Mutating a minibinder against a MarR-type protein

The target is an HTH marR-type domain-containing protein from Micrococcales.

Target sequence: MILLEVVHTLRAFRVAGQHQGRHAIAGTQVGVLHCLTRDDARVSDIAKQLVMSTSVVSRAVETLEHDGLVRRRSDQADGRASVISLTEKGRADLAQRYQYVSERFATGLQDWTPAEKEDALRILQRLNTNLDQLTEVLVSDERDNHSA

Starting binder sequence: SSKIIKKLEDIIKNSKDENEKHIARLQLIQILIAEKDDDDAYENLKQLSKNIKLFLKAIAFNDEFWDVLDKLEKKGKFESILKALQ

Co-folded model of the target and the binder:
Amino acid sequence: MILLEVVHTLRAFRVAGQHQGRHAIAGTQVGVLHCLTRDDARVSDIAKQLVMSTSVVSRAVETLEHDGLVRRRSDQADGRASVISLTEKGRADLAQRYQYVSERFATGLQDWTPAEKEDALRILQRLNTNLDQLTEVLVSDERDNHSA
Amino acid sequence: SSKIIKKLEDIIKNSKDENEKHIARLQLIQILIAEKDDDDAYENLKQLSKNIKLFLKAIAFNDEFWDVLDKLEKKGKFESILKALQ
């Protein structure tokens, strides 16, 4: 039952993203942007982290580059390889996506008690330990949830 | 197409890398759905879903796989697979 509820939650985010821009906090482009928040990376490294084929990631990177969200540079150690990095616009785009979802969560949970919110956070953090990629999408950063 | 399917099946059978097997199975499911081999796609989705962490990663990030999930849910098969894992 827990997995079914997680899948339904991800579907709800997909639907919301279609109304407010494709894949607001889910999808290949968001996954690529998120990987690049930690380190610059090659397409092959991003594909390994997301557990996707390089062709899928390469298409997402091409779109992100066209939109000015990422940029390529030659790898100094290997001039044949391109290293992908976030632009300032890319960082802002990802931050705006997370901020938007945080605000919608706060509104959607306004009827929850503080104890219910604390329990949900604790349970999601435990699930996160076993579902690292889900946490990187749904619970953007523990700092955002603990910095108050 | 048949050549690509056989290559993916070889990877799924013989690879010792669980991530490589996962990628190959996702690609195989997409091809089988495109070729309307829905029963084989369903069986491969059941096998894919046994690794819950990687399954959810595909759902969260893989745009092309999302359309496959929508189709299978409309057929009523997706929810029963998830319940069998619980």
């Amino acid at each position: 039952m827990i997995l079914l509820e997680v899948v339904h939650t991800l579907r709800a985010f997909r639907v919301a993203g279609q109304h407010q821009g494709r894949h607001a906090i889910a999808g290949t482009q968001v996954g690529v942007l998120h990987c690049l928040t930690r380190d610059d990376a090659r397409v092959s490294d991003i594909a390994k982290q997301l557990v996707m084929s390089t062709s899928v990631v390469s298409r997402a990177v091409e779109t992100l580059e066209h939109d000015g969200l990422v940029r390529r540079r030659s790898d100094q150690a290997d001039g044949r390889a391109s290293v992908i990095s976030l632009t300032e616009k890319g960082r802002a785009d990802l931050a705006q996506r997370y901020q938007y979802v945080s605000e919608r969560f706060a509104t959607g949970l306004q009827d929850w008690t503080p104890a219910e919110k604390e329990d949900a956070l604790r349970i999601l953090q435990r699930l996160n330990t076993n579902l690292d990629q889900l946490t990187e999408v749904l619970v953007s950063d523990e700092r955002d949830n603990h910095s108050a | 197409s048949s050549k690509i399917i056989k290559k993916l099946e070889d990877i799924i059978k013989n690879s010792k890398d669980e991530n490589e097997k996962h990628i190959a199975r996702l690609q195989l499911i997409q091809i089988l759905i495109a070729e309307k081999d829905d029963d084989d796609a369903y069986e491969n989705l059941k096998q894919l879903s046994k690794n819950i962490k990687l399954f959810l990663k595909a759902i969260a990030f893989n745009d092309e796989f999302w359309d496959v999930l929508d189709k299978l849910e409309k057929k009523g098969k997706f929810e029963s697979i998830l319940k069998a894992l619980q």

All structures and outcomes here come from computation, and no affinity has been measured.

The first mutant, K53H+D63A, is predicted to diminish binding severely. In the starting design, our initial baseline, the binder's Asp63 sits against the target's Gly27 and Thr28 and hydrogen-bonds with Thr28, while Lys53 has no stable partner. The mutant cannot be placed reliably on the target. Losing the aspartate is the likelier cause, though the mutations are not separated.

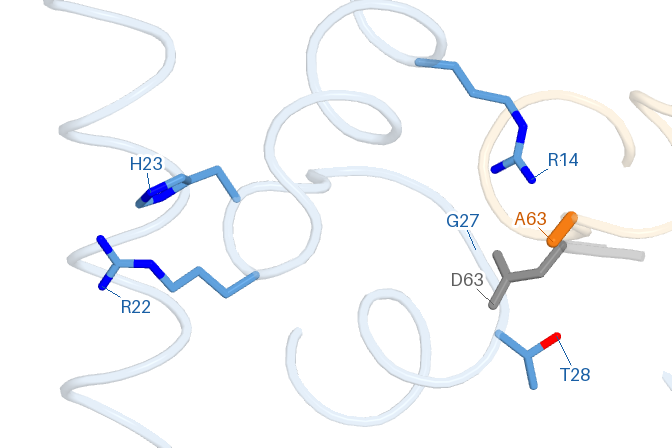
D63A near the target's Arg14, Gly27 and Thr28, with the old side chain gray, the new one orange and target residues blue. Each close-up shows one of several predicted models, with close polar atoms joined by dashes; some don't hold up in repeat predictions, and the text doesn't count them.

With I52E+E64A, computed binding hardly moves, and the baseline stays. Glu52 only grazes the target's Leu3, which isoleucine rested against, and Ala64 gives up a salt bridge to the target's Arg59. Neither contact seems essential.

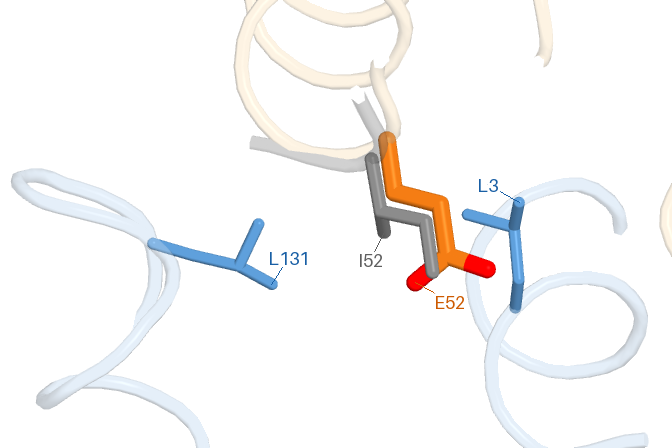
I52E with the target's Leu3 and Leu131.

K53L+L69G is predicted to be very damaging, leaving no credible complex. Neither binder residue had a persistent target contact, so lost contacts do not explain it. Glycine may destabilize the binder's fifth helix, or Lys53 may matter indirectly.

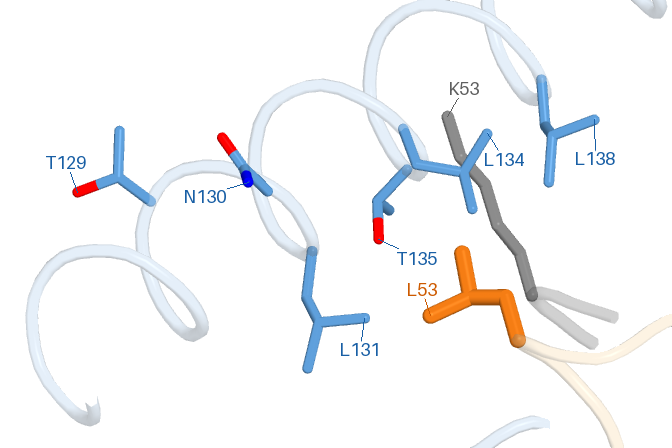
K53L near the target's Leu131, Leu134 and Thr135.

Predicted binding is stronger for F61Y+W66E, which becomes the baseline. Tyr61 keeps phenylalanine's contacts with the target's Gly27, Gly31 and Leu50, and its backbone hydrogen bonding to Thr28. The binder's Trp66 lay against the target's Leu10, Arg11 and Arg14; glutamate leaves the leucine but forms salt bridges with the arginines. The binder's Leu56 also gains contact with Leu10. Charge pairing is an attractive explanation, but the tyrosine may contribute.

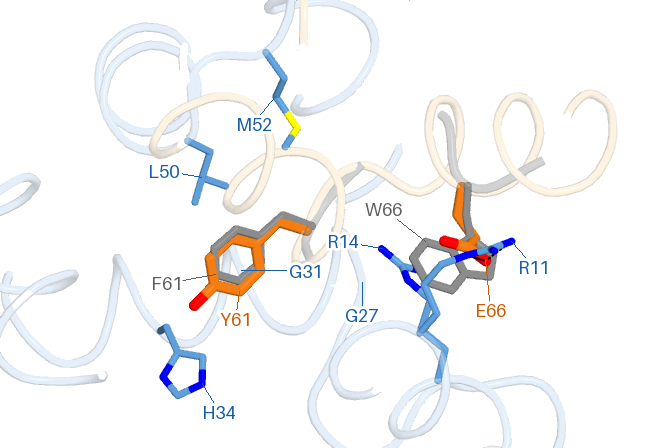
F61Y and W66E with the target's Arg11, Arg14, Gly31 and Leu50.

L56P+Y61T+L82V sends computed binding sharply down, and no dependable binding mode emerges. The binder's Leu56 covered the target's Val6, Leu10 and Leu131, Tyr61 lay over Gly27 and Gly31, and Leu82 met Leu4 and Val7. Proline probably disrupts the fourth helix, while the smaller threonine and valine would fill less space. Any of these could be responsible.

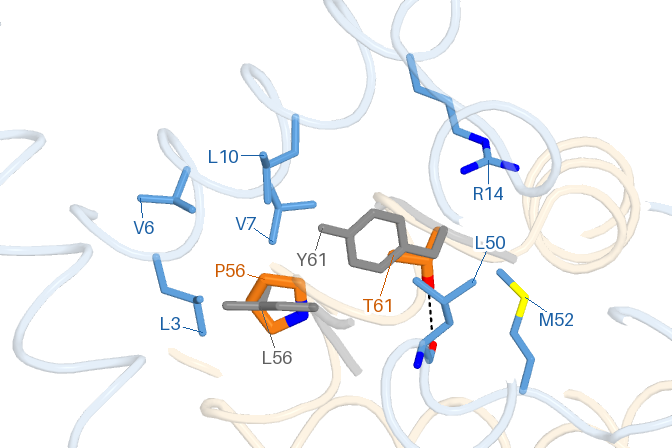
Y61T and L56P with the target's Val6, Leu10 and Leu50.

For D63N+E66W+L82W, predicted binding is far weaker, and the binder's position becomes uncertain. In the baseline, its Asp63 pairs with the target's Arg14, and Glu66 with Arg11 and Arg14. Removing both charges plausibly leaves those arginines unsatisfied, although tryptophan might also crowd the target's Leu4 and Val7, where Leu82 sat.

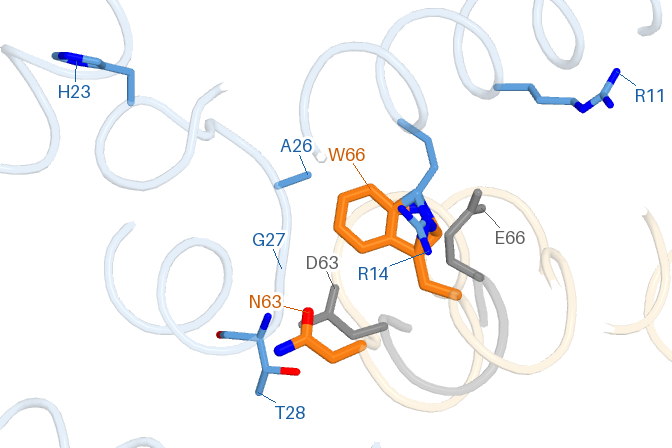
D63N and E66W with the target's Arg11, Arg14 and Thr28.

L54H+I59V+A60L is predicted to boost binding and is carried forward as the baseline. His54 still touches the target's Val51, and Val59 retains isoleucine's contacts with Val7 and Leu10. Leu60 preserves alanine's backbone hydrogen bonds to the target's Arg14 and Gly27 and additionally reaches Ala26. Elsewhere, the binder's Tyr61 picks up Val30 and its Asn19 bonds to the Lys48 backbone. Fuller nonpolar packing at position 60 could explain the gain, but it is not tested alone.

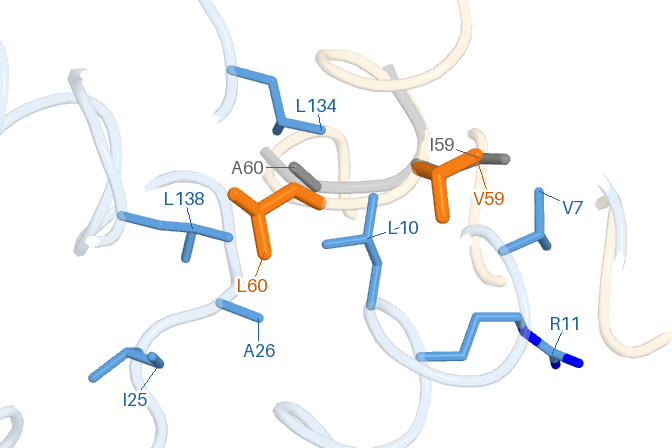
A60L and I59V with the target's Val7, Leu10 and Ala26.

Computed binding goes up with H22F+A58N, making this the new baseline. Phe22 meets the target's Val51 as histidine did, but with a more hydrophobic ring. Ala58 only brushed the target's Arg14, whereas Asn58 hydrogen-bonds to the Val51 backbone. Both seem suited to a loop that offers a nonpolar side chain alongside polar backbone groups, and either could supply the benefit.

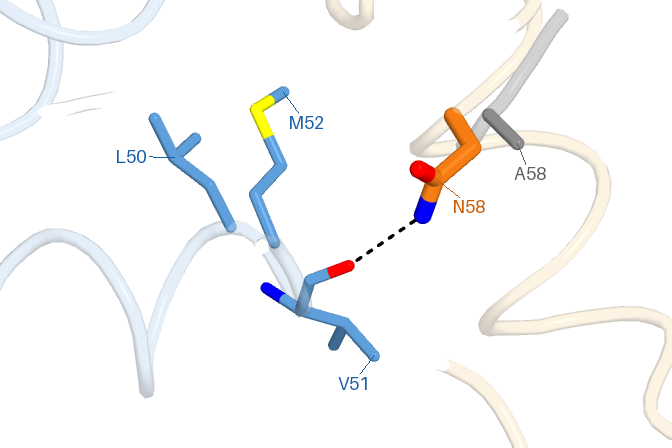
A58N with the target's Leu50, Val51 and Met52.

N19R+K57I is predicted to be tolerated, without improving on the baseline. Arg19 maintains asparagine's hydrogen bond to the target's Lys48 backbone and its Val51 contact, and also leans on Lys48. Ile57 stays against the target's Leu50 but cannot make lysine's bond to the Gln49 backbone. That bond may be dispensable, or the changes may offset each other.

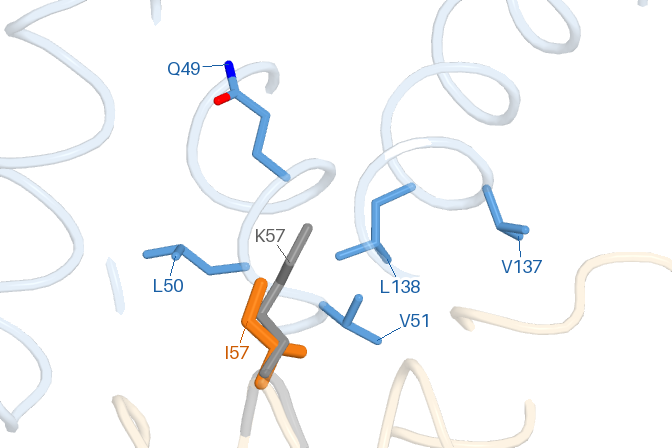
K57I with the target's Gln49, Leu50 and Val51.

N58A+V59I+Y61F, which restores three starting residues, is predicted to be harmful. Ala58 loses the bond to the target's Val51, and Phe61 keeps Gly31 and Leu50 but no longer reaches Gly27 or Val30. Ile59 makes the same contacts as valine, while the binder's Glu64 loses the target's Val56 and Arg59. This supports the baseline's combination without singling out one residue.

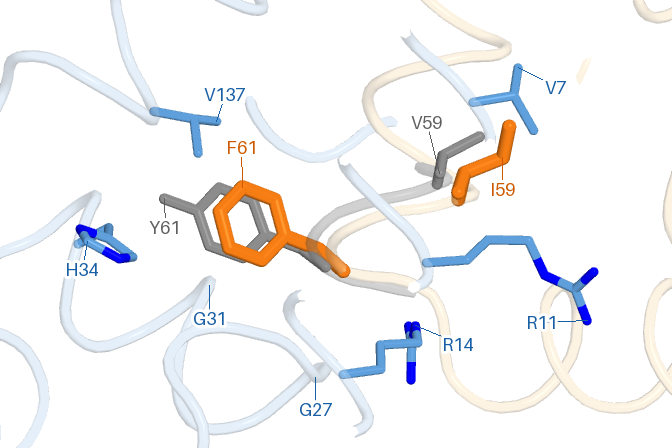
Y61F and V59I with the target's Val7, Gly27 and Gly31.

D63Q+E79S makes predicted binding much weaker. Gln63 holds only a hydrogen bond to the target's Arg14, losing aspartate's salt bridge and all its contacts with Gly27 and Thr28. The binder's Glu66 also loses its salt bridge to Arg14, and Ser79 lets go of the target's Leu4. Aspartate, at the start of the fifth helix, seems to have both the length and the charge for this site, although E79S may share the blame.

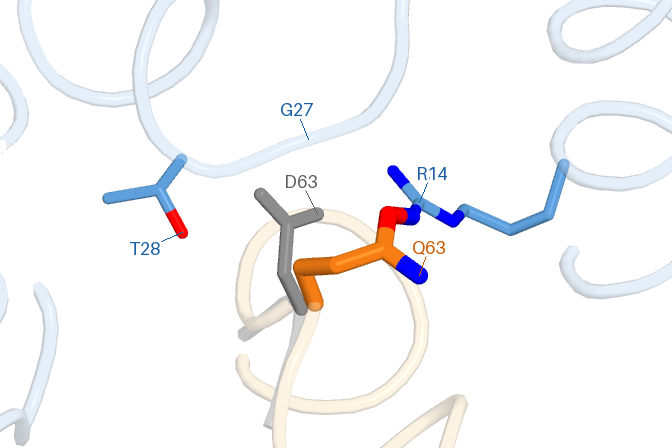
D63Q with the target's Arg14, Gly27 and Thr28.

I23V+K57I leaves computed binding essentially unchanged and is not kept. The shorter Val23 loses the target's Val51 but still meets Met52 and Ser53. Ile57 again retains Leu50 without bonding to Gln49, strengthening the inference that the lysine's hydrogen bond is optional.

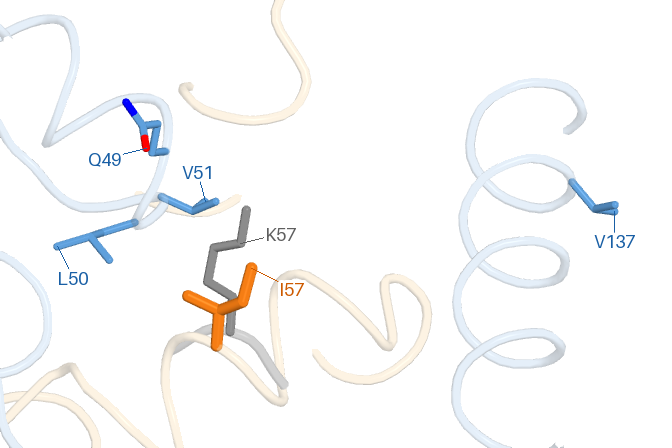
K57I with the target's Gln49, Leu50 and Val137.

I23Y+D63H is predicted to be highly damaging, with no trustworthy placement of the binder. Tyrosine may be too bulky where Ile23 met the target's Val51, Met52 and Ser53. Histidine lacks the negative charge that Asp63 offered to Arg14, and probably fits poorly beside Thr28. Every Asp63 replacement so far has fared badly, though always with other mutations.

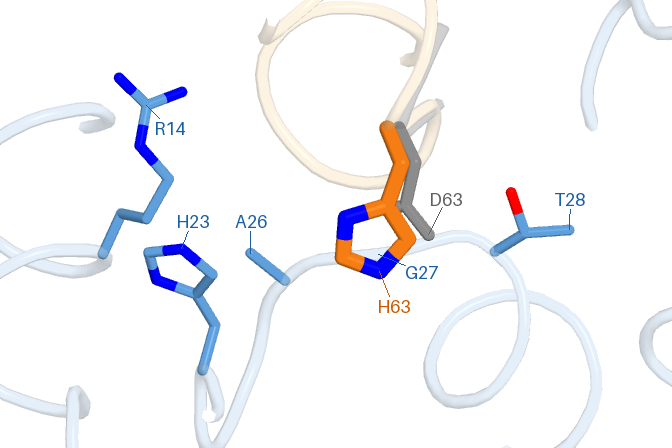
D63H with the target's Arg14, Gly27 and Thr28.

N58S+Q86W is predicted to be harmless but no better, so the baseline stands. Ser58 drops the hydrogen bond to the target's Val51 and merely skims Arg14. At the binder's C-terminus, Trp86 trades glutamine's bonds to the Met1 and Ile2 backbone for contact with the target's Leu3. Unless tryptophan compensates, the Asn58 bond matters less than its arrival suggested.

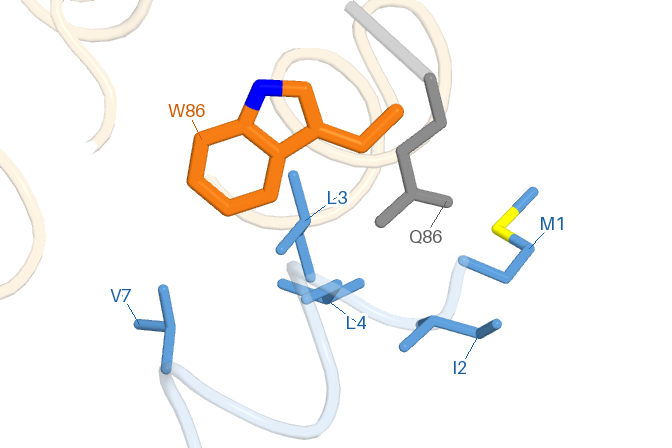
Q86W with the target's Met1, Ile2 and Leu3.

Predicted binding holds level with H54F+N62S+D70N, and the mutations are not adopted. Phe54 touches the target's Val51, as histidine and leucine did. Ser62 gives up asparagine's contact with Met52, and its backbone bonds to Arg14. Asn70 hydrogen-bonds to the target's Arg11, which Asp70 scarcely reached in the baseline. These binder positions appear permissive.

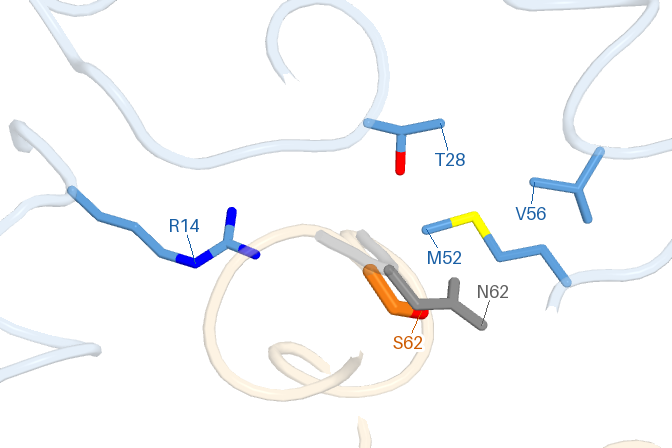
N62S with the target's Arg14, Thr28 and Met52.

Y61W+Q86N also produces no real change in computed binding, and the baseline remains. Trp61 loses the target's Gly27 but adds Ala26 and His34, keeping Val30, Gly31, Leu50 and the backbone bonding to Thr28. Asn86 touches the target's Met1 without glutamine's hydrogen bonds. The glycine-lined site evidently has room for a larger ring, with no clear reward.

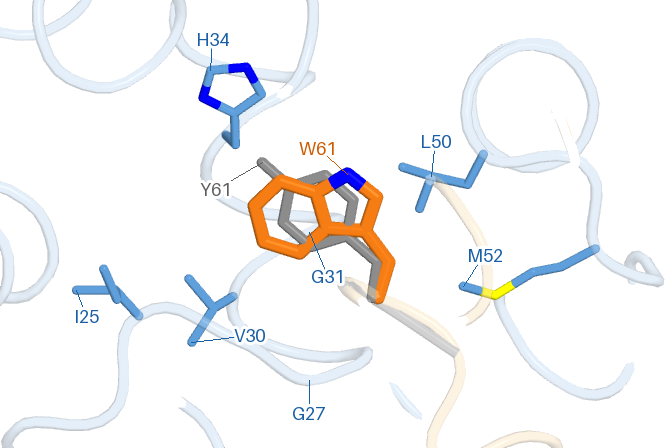
Y61W with the target's Val30, Gly31, His34 and Leu50.

Computed binding goes down with Q27K+F55L+V59A. The binder's Gln27 and Phe55 had only glancing contacts with the target's Ser53 and Val7, and their replacements make no lasting ones. Ala59 withdraws from the target's Val7 and Leu10, and its backbone bond to Arg14 disappears. Underfilling this hydrophobic patch is the simplest reading, though the other mutations could affect the binder's fold.

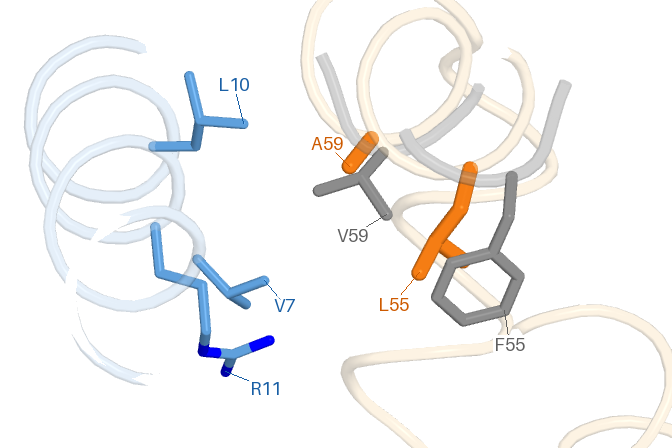
V59A and F55L with the target's Val7, Leu10 and Arg11.

L69E+E79R is predicted to diminish binding. Where Leu69 rested against the target's Arg11, glutamate forms salt bridges with Arg11 and Arg14. However, the binder's Asp63 loses its salt bridge to Arg14, Glu66 loses its own to Arg11, and the Leu60 backbone releases Arg14. Arg79 also abandons glutamate's contact with the target's Leu4. The added acid may simply compete for arginines that already have partners.

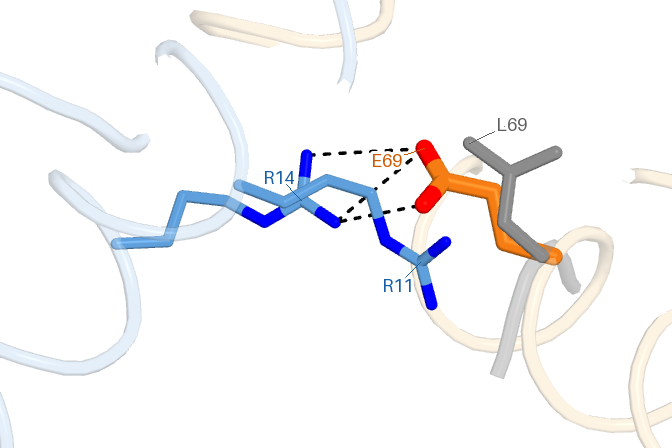
L69E with the target's Arg11 and Arg14.

With K53A+L60K+E79D, predicted binding is far weaker and no convincing complex forms. The binder's Leu60 was nestled against the target's Leu10, Ala26 and Val137, where a lysine charge near Arg14 is probably costly. Asp79 shortens a side chain that touched Leu4. Lys53 only skirted the target's Gln133, yet every mutant replacing it has failed badly, so it cannot be dismissed.

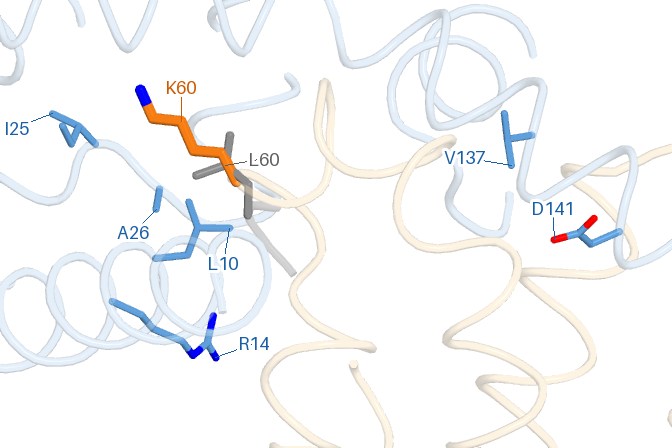
L60K with the target's Leu10, Arg14, Ala26 and Val137.

The best design overall is the baseline reached with H22F+A58N. It carries H22F+L54H+A58N+I59V+A60L+F61Y+W66E, has a confidently modelled interface, and is predicted to bind far more strongly than the starting design.

Final binder sequence: SSKIIKKLEDIIKNSKDENEKFIARLQLIQILIAEKDDDDAYENLKQLSKNIKHFLKNVLYNDEFEDVLDKLEKKGKFESILKALQ

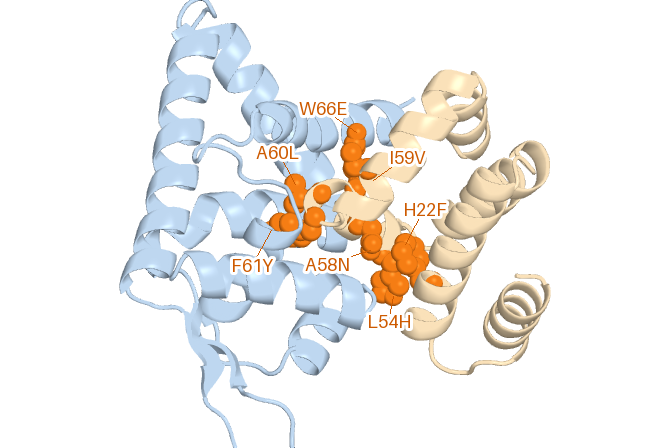
The whole final complex, with the target pale blue, the binder pale orange and side chains that differ from the start as orange spheres.

The predictions favor an interface centered on binder positions 56 to 66, though each preference is inferred from combined mutations. The target's Leu3, Leu4, Val6, Val7 and Leu10 call for nonpolar partners: leucine at binder positions 56 and 82, and valine at 59, where isoleucine makes similar contacts. Leucine at 60 extends this packing to the target's Ala26 and Val137. Position 61 suits tyrosine or tryptophan over the target's Val30, Gly31 and Leu50, with the backbone at 60 and 61 bonding to Gly27 and Thr28.

The target's Arg11 and Arg14 are best met by the binder's Asp63 and Glu66, supported by Glu73, and Asp63 also holds Thr28. Around the target's Val51 and Met52, the favored arrangement has Phe22, isoleucine or valine at 23, and asparagine or serine at 58. Binder positions 19, 52, 54, 57, 62, 64, 70 and 86 allow some latitude.

The predictions argue against replacing Asp63, putting proline or glycine into the contacting helices, shrinking position 59 to alanine, charging position 60, or adding another acid at 69. Lys53 and Glu79 are also safest left alone, since every mutant changing either is predicted to bind more weakly, although their sparse contacts do not establish why.